# Designing a minibinder for a SnoaL-like domain-containing protein

Target sequence: MGRGYVNASAPPPSPRPYDRPMDEHISSDKRLQWLIDRAEIAEWLVRYARCIDRRDWTALQDSYTDDGVMQHGEASVPRAQMPELSAKILAGCASSHHLVGDPSIVIDGDHAVTHSHYIATHISEGTRVKRQGGGWYDCELQRTDRGWRFTRVRSTTAWRTGEPLQLH

Starting binder sequence: MELTEKEVKEKLDEMIELAKNGTIISVELYDVVDELINGATKENYDKAFNLLSDEQKAIIDKAYEDVQGIVDHF

Here is the predicted structure of the unmutated complex.
């Protein structure tokens, strides 16, 4: 059920009202719902990066639907295997820092897709060797009874420098 | 304790076939290959590996490439 407040101002004119969520003929309630959904979806991307940097693999796993997958190229990791794999990948890492840019988001009912830039920095345990990489996350999400959740997080590498991470 | 050439070859054949037919994912194949490398002498592993077909070797190579991609996810 909605919150009961009303939009106090008229939106600016738009050029293609029918196909766009910001079109002026769309009700204030629908535009507000779109903004709320966008905010929640963008927050999941922030939480994803935070889960990695804090090594919170339970929260990382909980960001996915039951059938969700983590991907890169043709590689796909089912939700059930994510905690053990993530821990192995970062086991030799003293710290990491993921910076995720503001995503482009398309919402279609209970489904959404995002595209975001990322830069990640890793510092190795002991030796303190720095590795950086940058690229993109392309995500799919579904609205569930627990809110939005990832069905897929696909990474693509644009560049990297420094020593590669070691899988242990 | 130490895996024989035959044991390594049999496990490689099994797991490569499971990866080829989609029963296991690239990360699972990678883990098994890594366990075999660590569980056998270099001589026994290399002998078993050299008996693999070019197709089988390519499936292992793809698994390692995919794991590097998943590492880059983080």
């Amino acid at each position: 059920m909605g919150r009961g407040y009303v939009n106090a101002s008229a939106p600016p004119p738009s050029p293609r009202p029918y196909d766009r969520p910001m079109d002026e003929h769309i009700s204030s309630d629908k535009r507000l719902q779109w903004l709320i959904d966008r905010a929640e979806i963008a927050e999941w991307l922030v939480r994803y990066a935070r889960c990695i940097d804090r090594r919170d693999w339970t929260a990382l796993q909980d960001s996915y639907t039951d059938d969700g997958v983590m991907q890169h190229g043709e590689a796909s990791v089912p939700r059930a295997q994510m905690p053990e794999l993530s821990a192995k990948i970062l086991a030799g890492c003293a710290s990491s820092h993921h910076l995720v840019g503001d995503p482009s988001i398309v919402i279609d009912g209970d489904h959404a897709v995002t595209h975001s830039h990322y830069i990640a920095t890793h510092i190795s345990e002991g030796t303190r060797v720095k590795r950086q990489g940058g690229g993109w996350y392309d995500c799919e999400l579904q609205r569930t009874d627990r809110g939005w959740r990832f069905t897929r997080v696909r990474s693509t590498t644009a560049w990297r420098t420094g020593e590669p991470l070691q899988l242990h | 304790m130490e895996l024989t050439e035959k044991e390594v070859k049999e496990k490689l054949d099994e797991m490569i076939e499971l990866a080829k037919n989609g029963t296991i994912i690239s990360v699972e194949l990678y883990d098994v290959v890594d366990e075999l490398i660590n569980g056998a002498t270099k001589e026994n592993y290399d002998k078993a590996f050299n008996l693999l077909s070019d197709e089988q070797k390519a499936i292992i190579d793809k698994a390692y490439e995919d794991v590097q991609g998943i590492v880059d996810h983080f």

Every structure here, and the effect of every sequence change, is a computed prediction rather than a measurement.

## The binder's C-terminal end and supporting helices

Is I70->K/F74->S likely to harm binding? Yes, the predicted harm is large. Binder I70, on helix 4, lies against target Q71, A75, V77 and L85. The terminal F74 fills a pocket lined by target I52, M70, S86, I89 and L90, and its backbone hydrogen-bonds to target H98 and H122. The variant cannot be placed reliably. A charge on a greasy patch and an underfilled pocket could each be responsible. The starting design remains the incumbent, the best so far, against which each trial is made and judged.

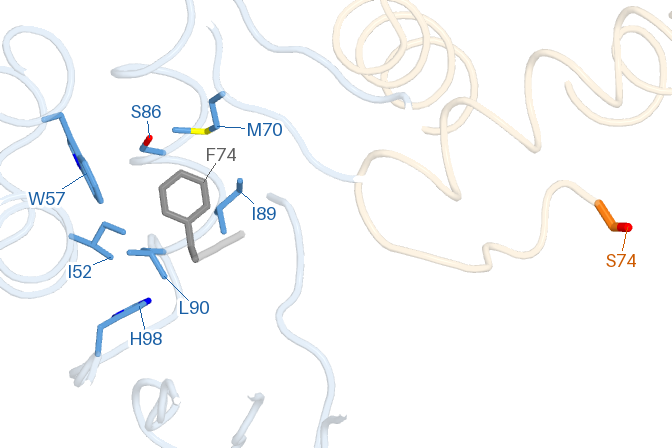
F74->S laid onto the earlier design's pose, with the old side chain gray, the new one orange and target residues, including I52, M70 and I89, blue. The close-ups each come from a single predicted structure, whose polar contacts are dashed; the discussion ignores those that don't recur across predictions.

Assume V8->I/V32->I were introduced. Is binding predicted to drop? No, it is predicted to stay level. These binder positions, on helices 1 and 2, make no steady contact with the target as valine or isoleucine, so the extra carbons probably have nothing to offer the interface. The incumbent stays.

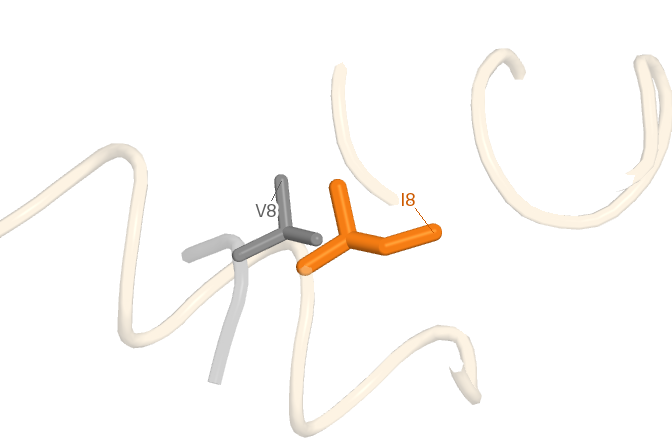
V8->I, with no target residue close enough to draw.

Suppose D66->E were introduced. What would happen to binding? Probably little change. On helix 4, binder D66 rests against target A75, while the longer glutamate brings its negative charge near target E74. Elsewhere, binder D34 and Q68 gain hydrogen bonds to target H168 and R131, and binder I70 loses some packing. These shifts may cancel, and the replacement is dropped.

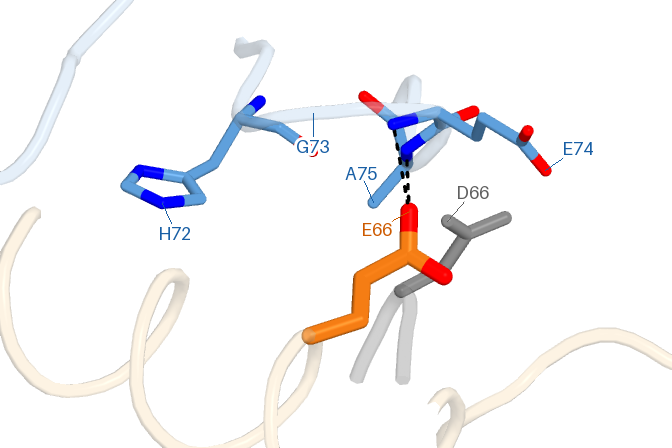
D66->E beside target H72, G73, E74 and A75.

## The polar contacts of helix 4

How would you describe the impact of H73->Y on binding? Negative, most likely. Binder H73 hydrogen-bonds to target Y48, S155 and the backbone of Q71, and nestles against target M70, Y137 and V153. With tyrosine, the model finds no dependable pose. Histidine's compact ring can both donate and accept hydrogen bonds, and the larger phenol probably cannot fit the same partners. H73 is kept.

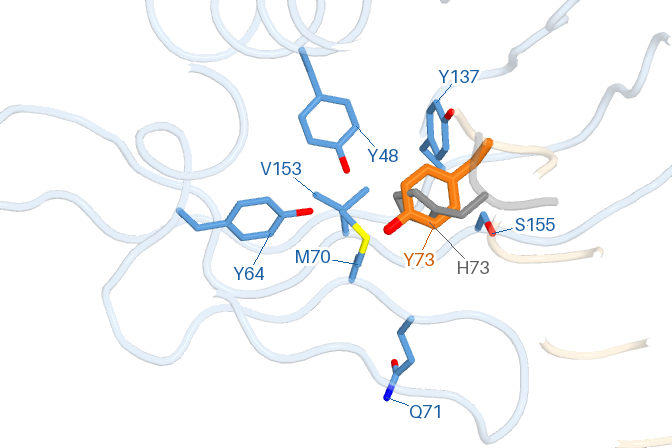
H73->Y among target Y48, M70, Q71, Y137, V153 and S155.

Would D72->T be a step backward? Yes, predicted binding worsens. Binder D72 forms a salt bridge with target R160 and a hydrogen bond with target T157, while its backbone bonds to target Y118. The threonine variant's placement is uncertain. Threonine can hydrogen-bond but has no charge to pair with arginine, which may explain the loss. The aspartate stays.

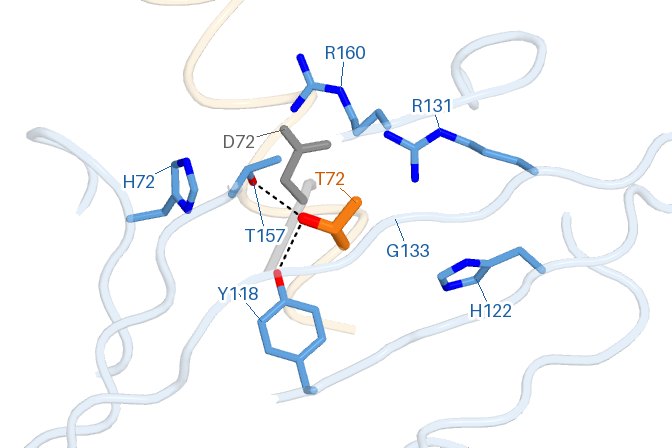
D72->T near target Y118, T157 and R160.

Does K62->N/I70->E make the binder bind better? No, it is predicted to bind worse. Asparagine cannot reproduce the salt bridge from binder K62 to target E74, and glutamate puts a charge where binder I70 meets target A75, V77 and L85. No trustworthy pose emerges, and neither replacement can be blamed alone, although both trials that charge position 70 have fared poorly. The pair is discarded.

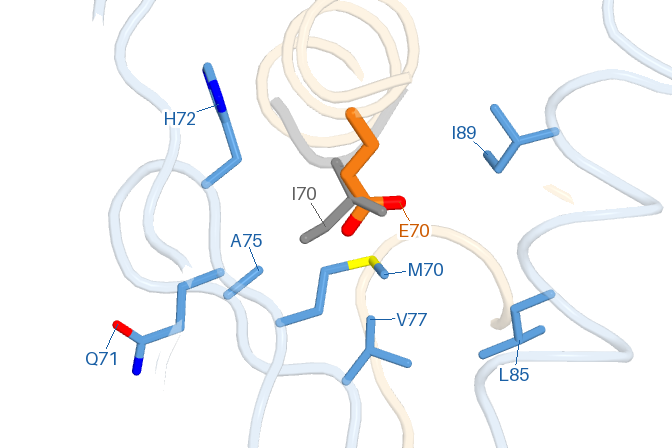
I70->E near target Q71, A75, V77 and L85.

## The interface rim and the terminal pocket

Is E28->D likely to harm binding? No, it is likely neutral. Binder E28, on helix 2, has no lasting target contact. The shorter aspartate keeps the negative charge and gains a hydrogen bond to target Q81. Such a bond at the rim competes with water, so it may add little. The incumbent is unchanged.

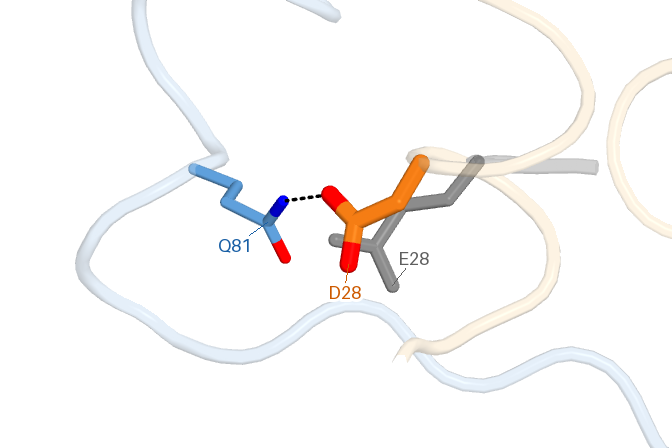
E28->D beside target Q81.

Assume D72->W were introduced. Is binding predicted to drop? Yes, it is predicted to fall. Tryptophan replaces the binder carboxylate that engages target T157 and R160, and the pose becomes unreliable. Since both a small neutral residue and a bulky one do worse here, the lost charge is a likelier common cause than size. D72 is retained.

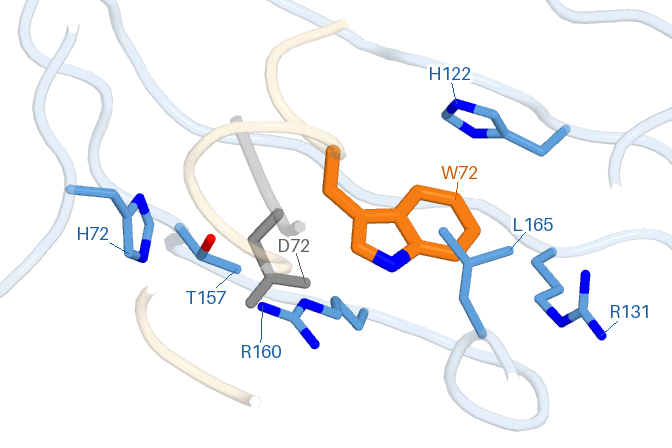
D72->W near target R131, T157, R160 and L165.

Suppose K62->H/F74->M were introduced. What would happen to binding? Probably very little. Binder H62 only grazes target E74, giving up the salt bridge. Binder M74 keeps phenylalanine's pocket contacts and backbone hydrogen bonds, and also reaches target W57. The pocket seems to accept a flexible hydrophobe, and the bridge may be dispensable, though a new one between binder E65 and target R160 could be compensating. Neither replacement is adopted.

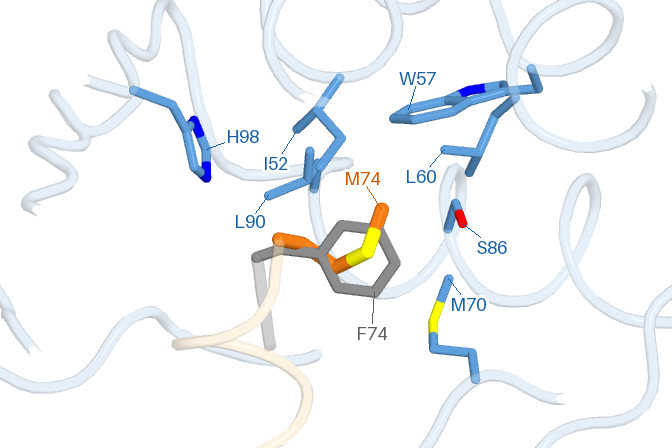
F74->M among target I52, W57, M70, S86 and L90.

How would you describe the impact of K11->Y/D46->E? Negligible, most likely. These binder positions, on helices 1 and 3, have no consistent target contact before or after. Binder I25 and V71 pick up packing with target P78 and L167, to no evident benefit. The starting design is still the incumbent.

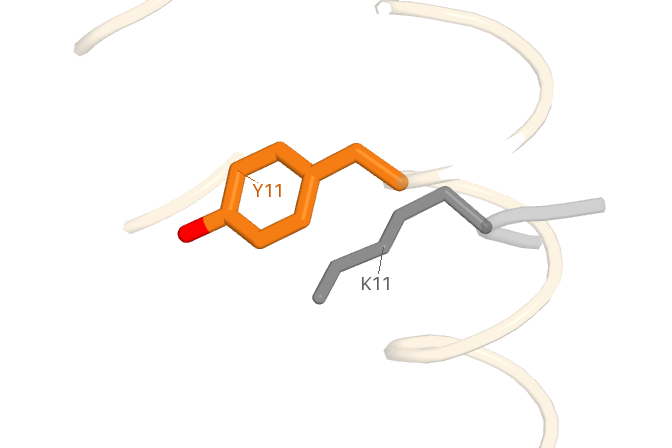
K11->Y, with no target residue near enough to draw.

## Helix 2, the loops and the target's C-terminal tail

Would E28->K be a step backward? No, it is a large predicted step forward. Like the glutamate, binder K28 holds no steady contact with the target. The new contacts appear at binder T23, in the loop before helix 2, which now lies against target E74, hydrogen-bonds to its backbone and pairs backbone to backbone with target S76.

The contacts do not show how lysine brings this about. One possibility is that reversing the charge eases the approach to a surface bearing target E84, which would fit the lack of gain with aspartate. This variant becomes the incumbent.

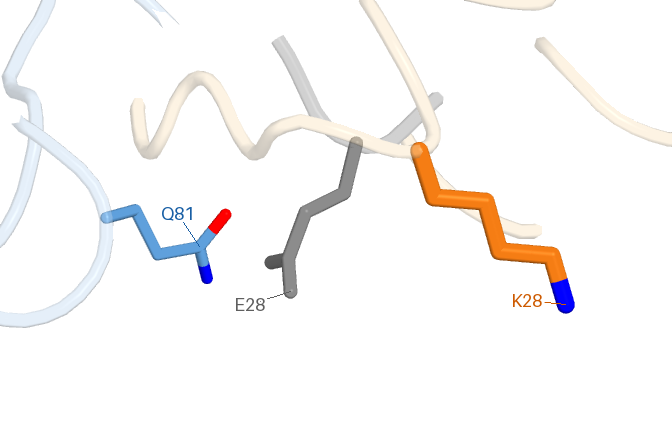
E28->K near target Q81.

Does Y30->M/Y64->S make the binder bind better? No, predicted binding stays about the same. In the new incumbent, binder Y30 lies across target L85, K88 and I89, and methionine keeps only L85. Binder Y64, on helix 4, leans on target L167, which serine merely brushes. Binder M15, L36 and A40 gain packing with target L167 or H168, so the tail may simply settle elsewhere. Both tyrosines stay.

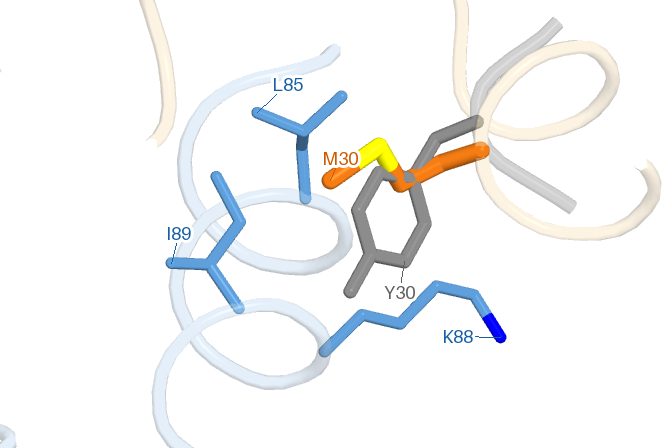
Y30->M beside target L85, K88 and I89.

Is F74->R likely to harm binding? Yes, harm is likely. Binder R74 still occupies the pocket and adds hydrogen bonds to target Y48 and S86, but loses contact with target W57 and the backbone bond to target H122. Its neighbor, binder H73, loses packing against target Y48 and M70. The new bonds probably cannot repay the cost of burying a charge, a cost that methionine avoids. F74 is kept.

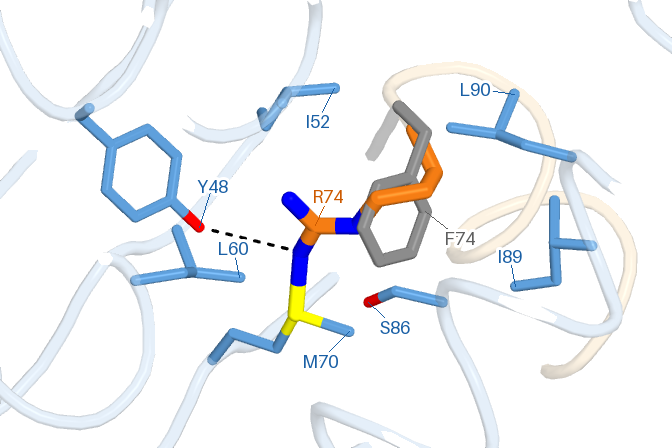
F74->R among target Y48, I52, M70, S86, I89 and L90.

Assume I37->T were introduced. Is binding predicted to drop? No, it is predicted to hold level. Binder I37, on helix 2, sits against target L165, Q166 and L167, whereas the smaller, more polar threonine just skims Q166. This suggests that packing against the tail contributes little here. The incumbent stands.

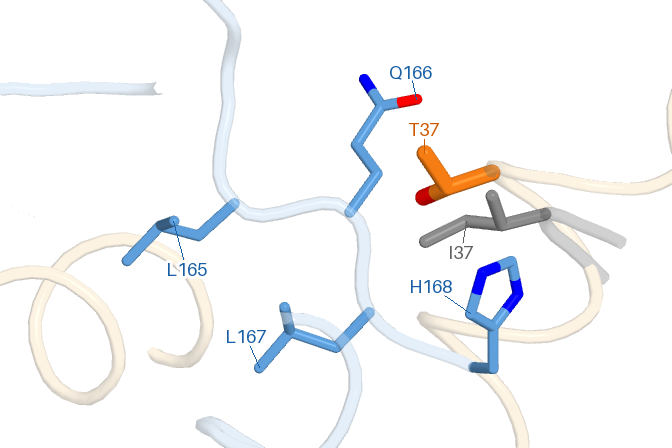
I37->T beside target L165, Q166, L167 and H168.

Suppose T23->G/S26->T were introduced. What would happen to binding? It would likely improve. Both positions lie in the binder loop before helix 2. G23 gives up threonine's contacts with target E74 but preserves the backbone pairing with target S76. T26 lightly touches target L85 as well as Q81, while binder V27 loses its packing against Q81. Glycine's freedom or threonine's extra methyl may help the loop settle, but the contacts give no clear explanation and neither replacement is tested alone. Both join K28 in the new incumbent.

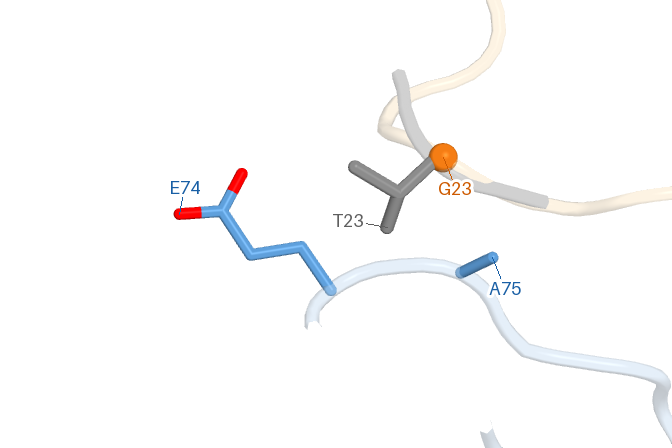
T23->G beside target E74 and A75.

How would you describe the impact of A40->G? Most likely negligible. Binder A40, in the loop after helix 2, makes a backbone hydrogen bond to target H168, and glycine leaves only a faint contact. A bond to the last residue of a presumably mobile tail may be worth little. A40 stays.

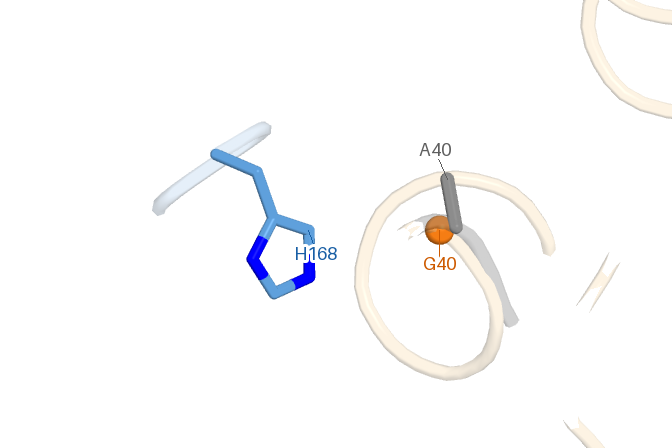
A40->G beside target H168.

Would A40->I/Y45->F be a step backward? No, the prediction is more like standing still. Binder I40 loses the bond to target H168, and on helix 3, binder F45 loses tyrosine's contact with target L167. Shedding both without apparent cost again suggests that the tail is a minor partner. The pair is not carried forward.

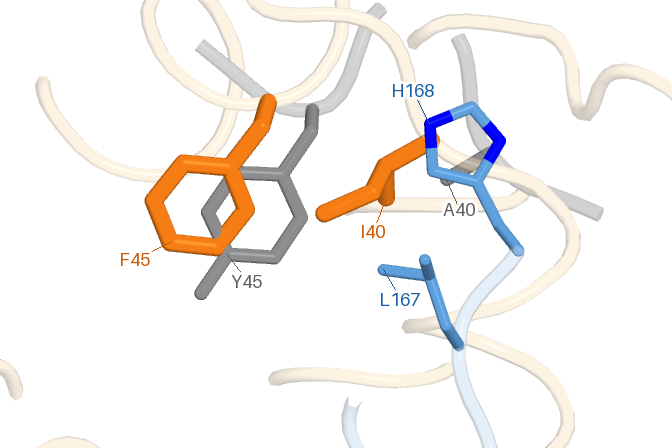
A40->I/Y45->F near target L167 and H168.

Does Y30->F make the binder bind better? No, it is expected to bind about as well. Binder F30 covers target L85, K88 and I89 just as tyrosine does, so the hydroxyl appears unnecessary. Elsewhere, binder K42 gains contact with target H168 and binder I37 loses target Q166. The incumbent stays.

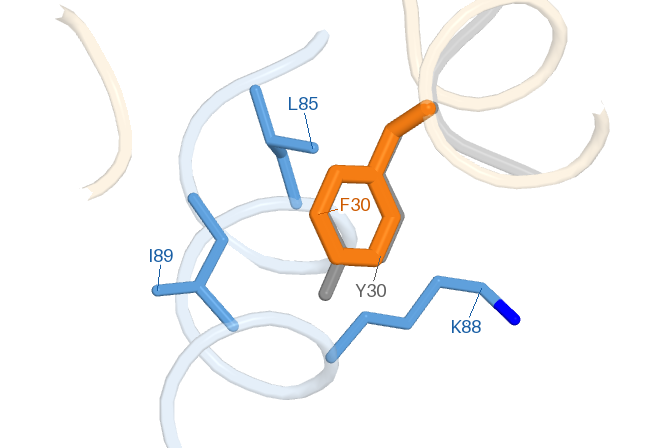
Y30->F beside target L85, K88 and I89.

## The whole interface

The best design carries T23->G/S26->T/E28->K. Its interface is modelled with confidence, and its predicted binding is far better than that of the starting design.

Final binder sequence: MELTEKEVKEKLDEMIELAKNGGIITVKLYDVVDELINGATKENYDKAFNLLSDEQKAIIDKAYEDVQGIVDHF

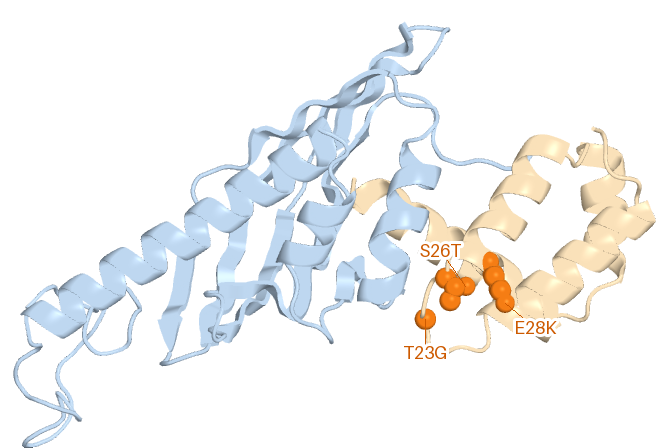
The final complex, with the target pale blue, the binder pale orange and the side chains that differ from the start as orange spheres.

The predictions favor a binder anchored by its C-terminal residues. Position 72 suits aspartate, which pairs with target R160 and T157, and position 73 suits histidine, which bonds to target Y48 and S155. Position 74 calls for a sizeable hydrophobe in the pocket around target I52, M70 and L90: phenylalanine, or apparently methionine. Isoleucine at 70 looks worth keeping against target A75 and V77, though it was only replaced in pairs.

At the rim, the predictions favor lysine over an acid at binder position 28, and G23 together with T26 in a loop whose backbone pairs with target S76. Binder V27 and Y30 cover target L85 and K88, and position 30 also accepts phenylalanine.

They argue against a neutral residue at binder position 72, tyrosine at 73, arginine at 74 and, less certainly, serine at 74 or a charge at 70. Contacts with the target's tail and conservative changes away from the interface make little predicted difference.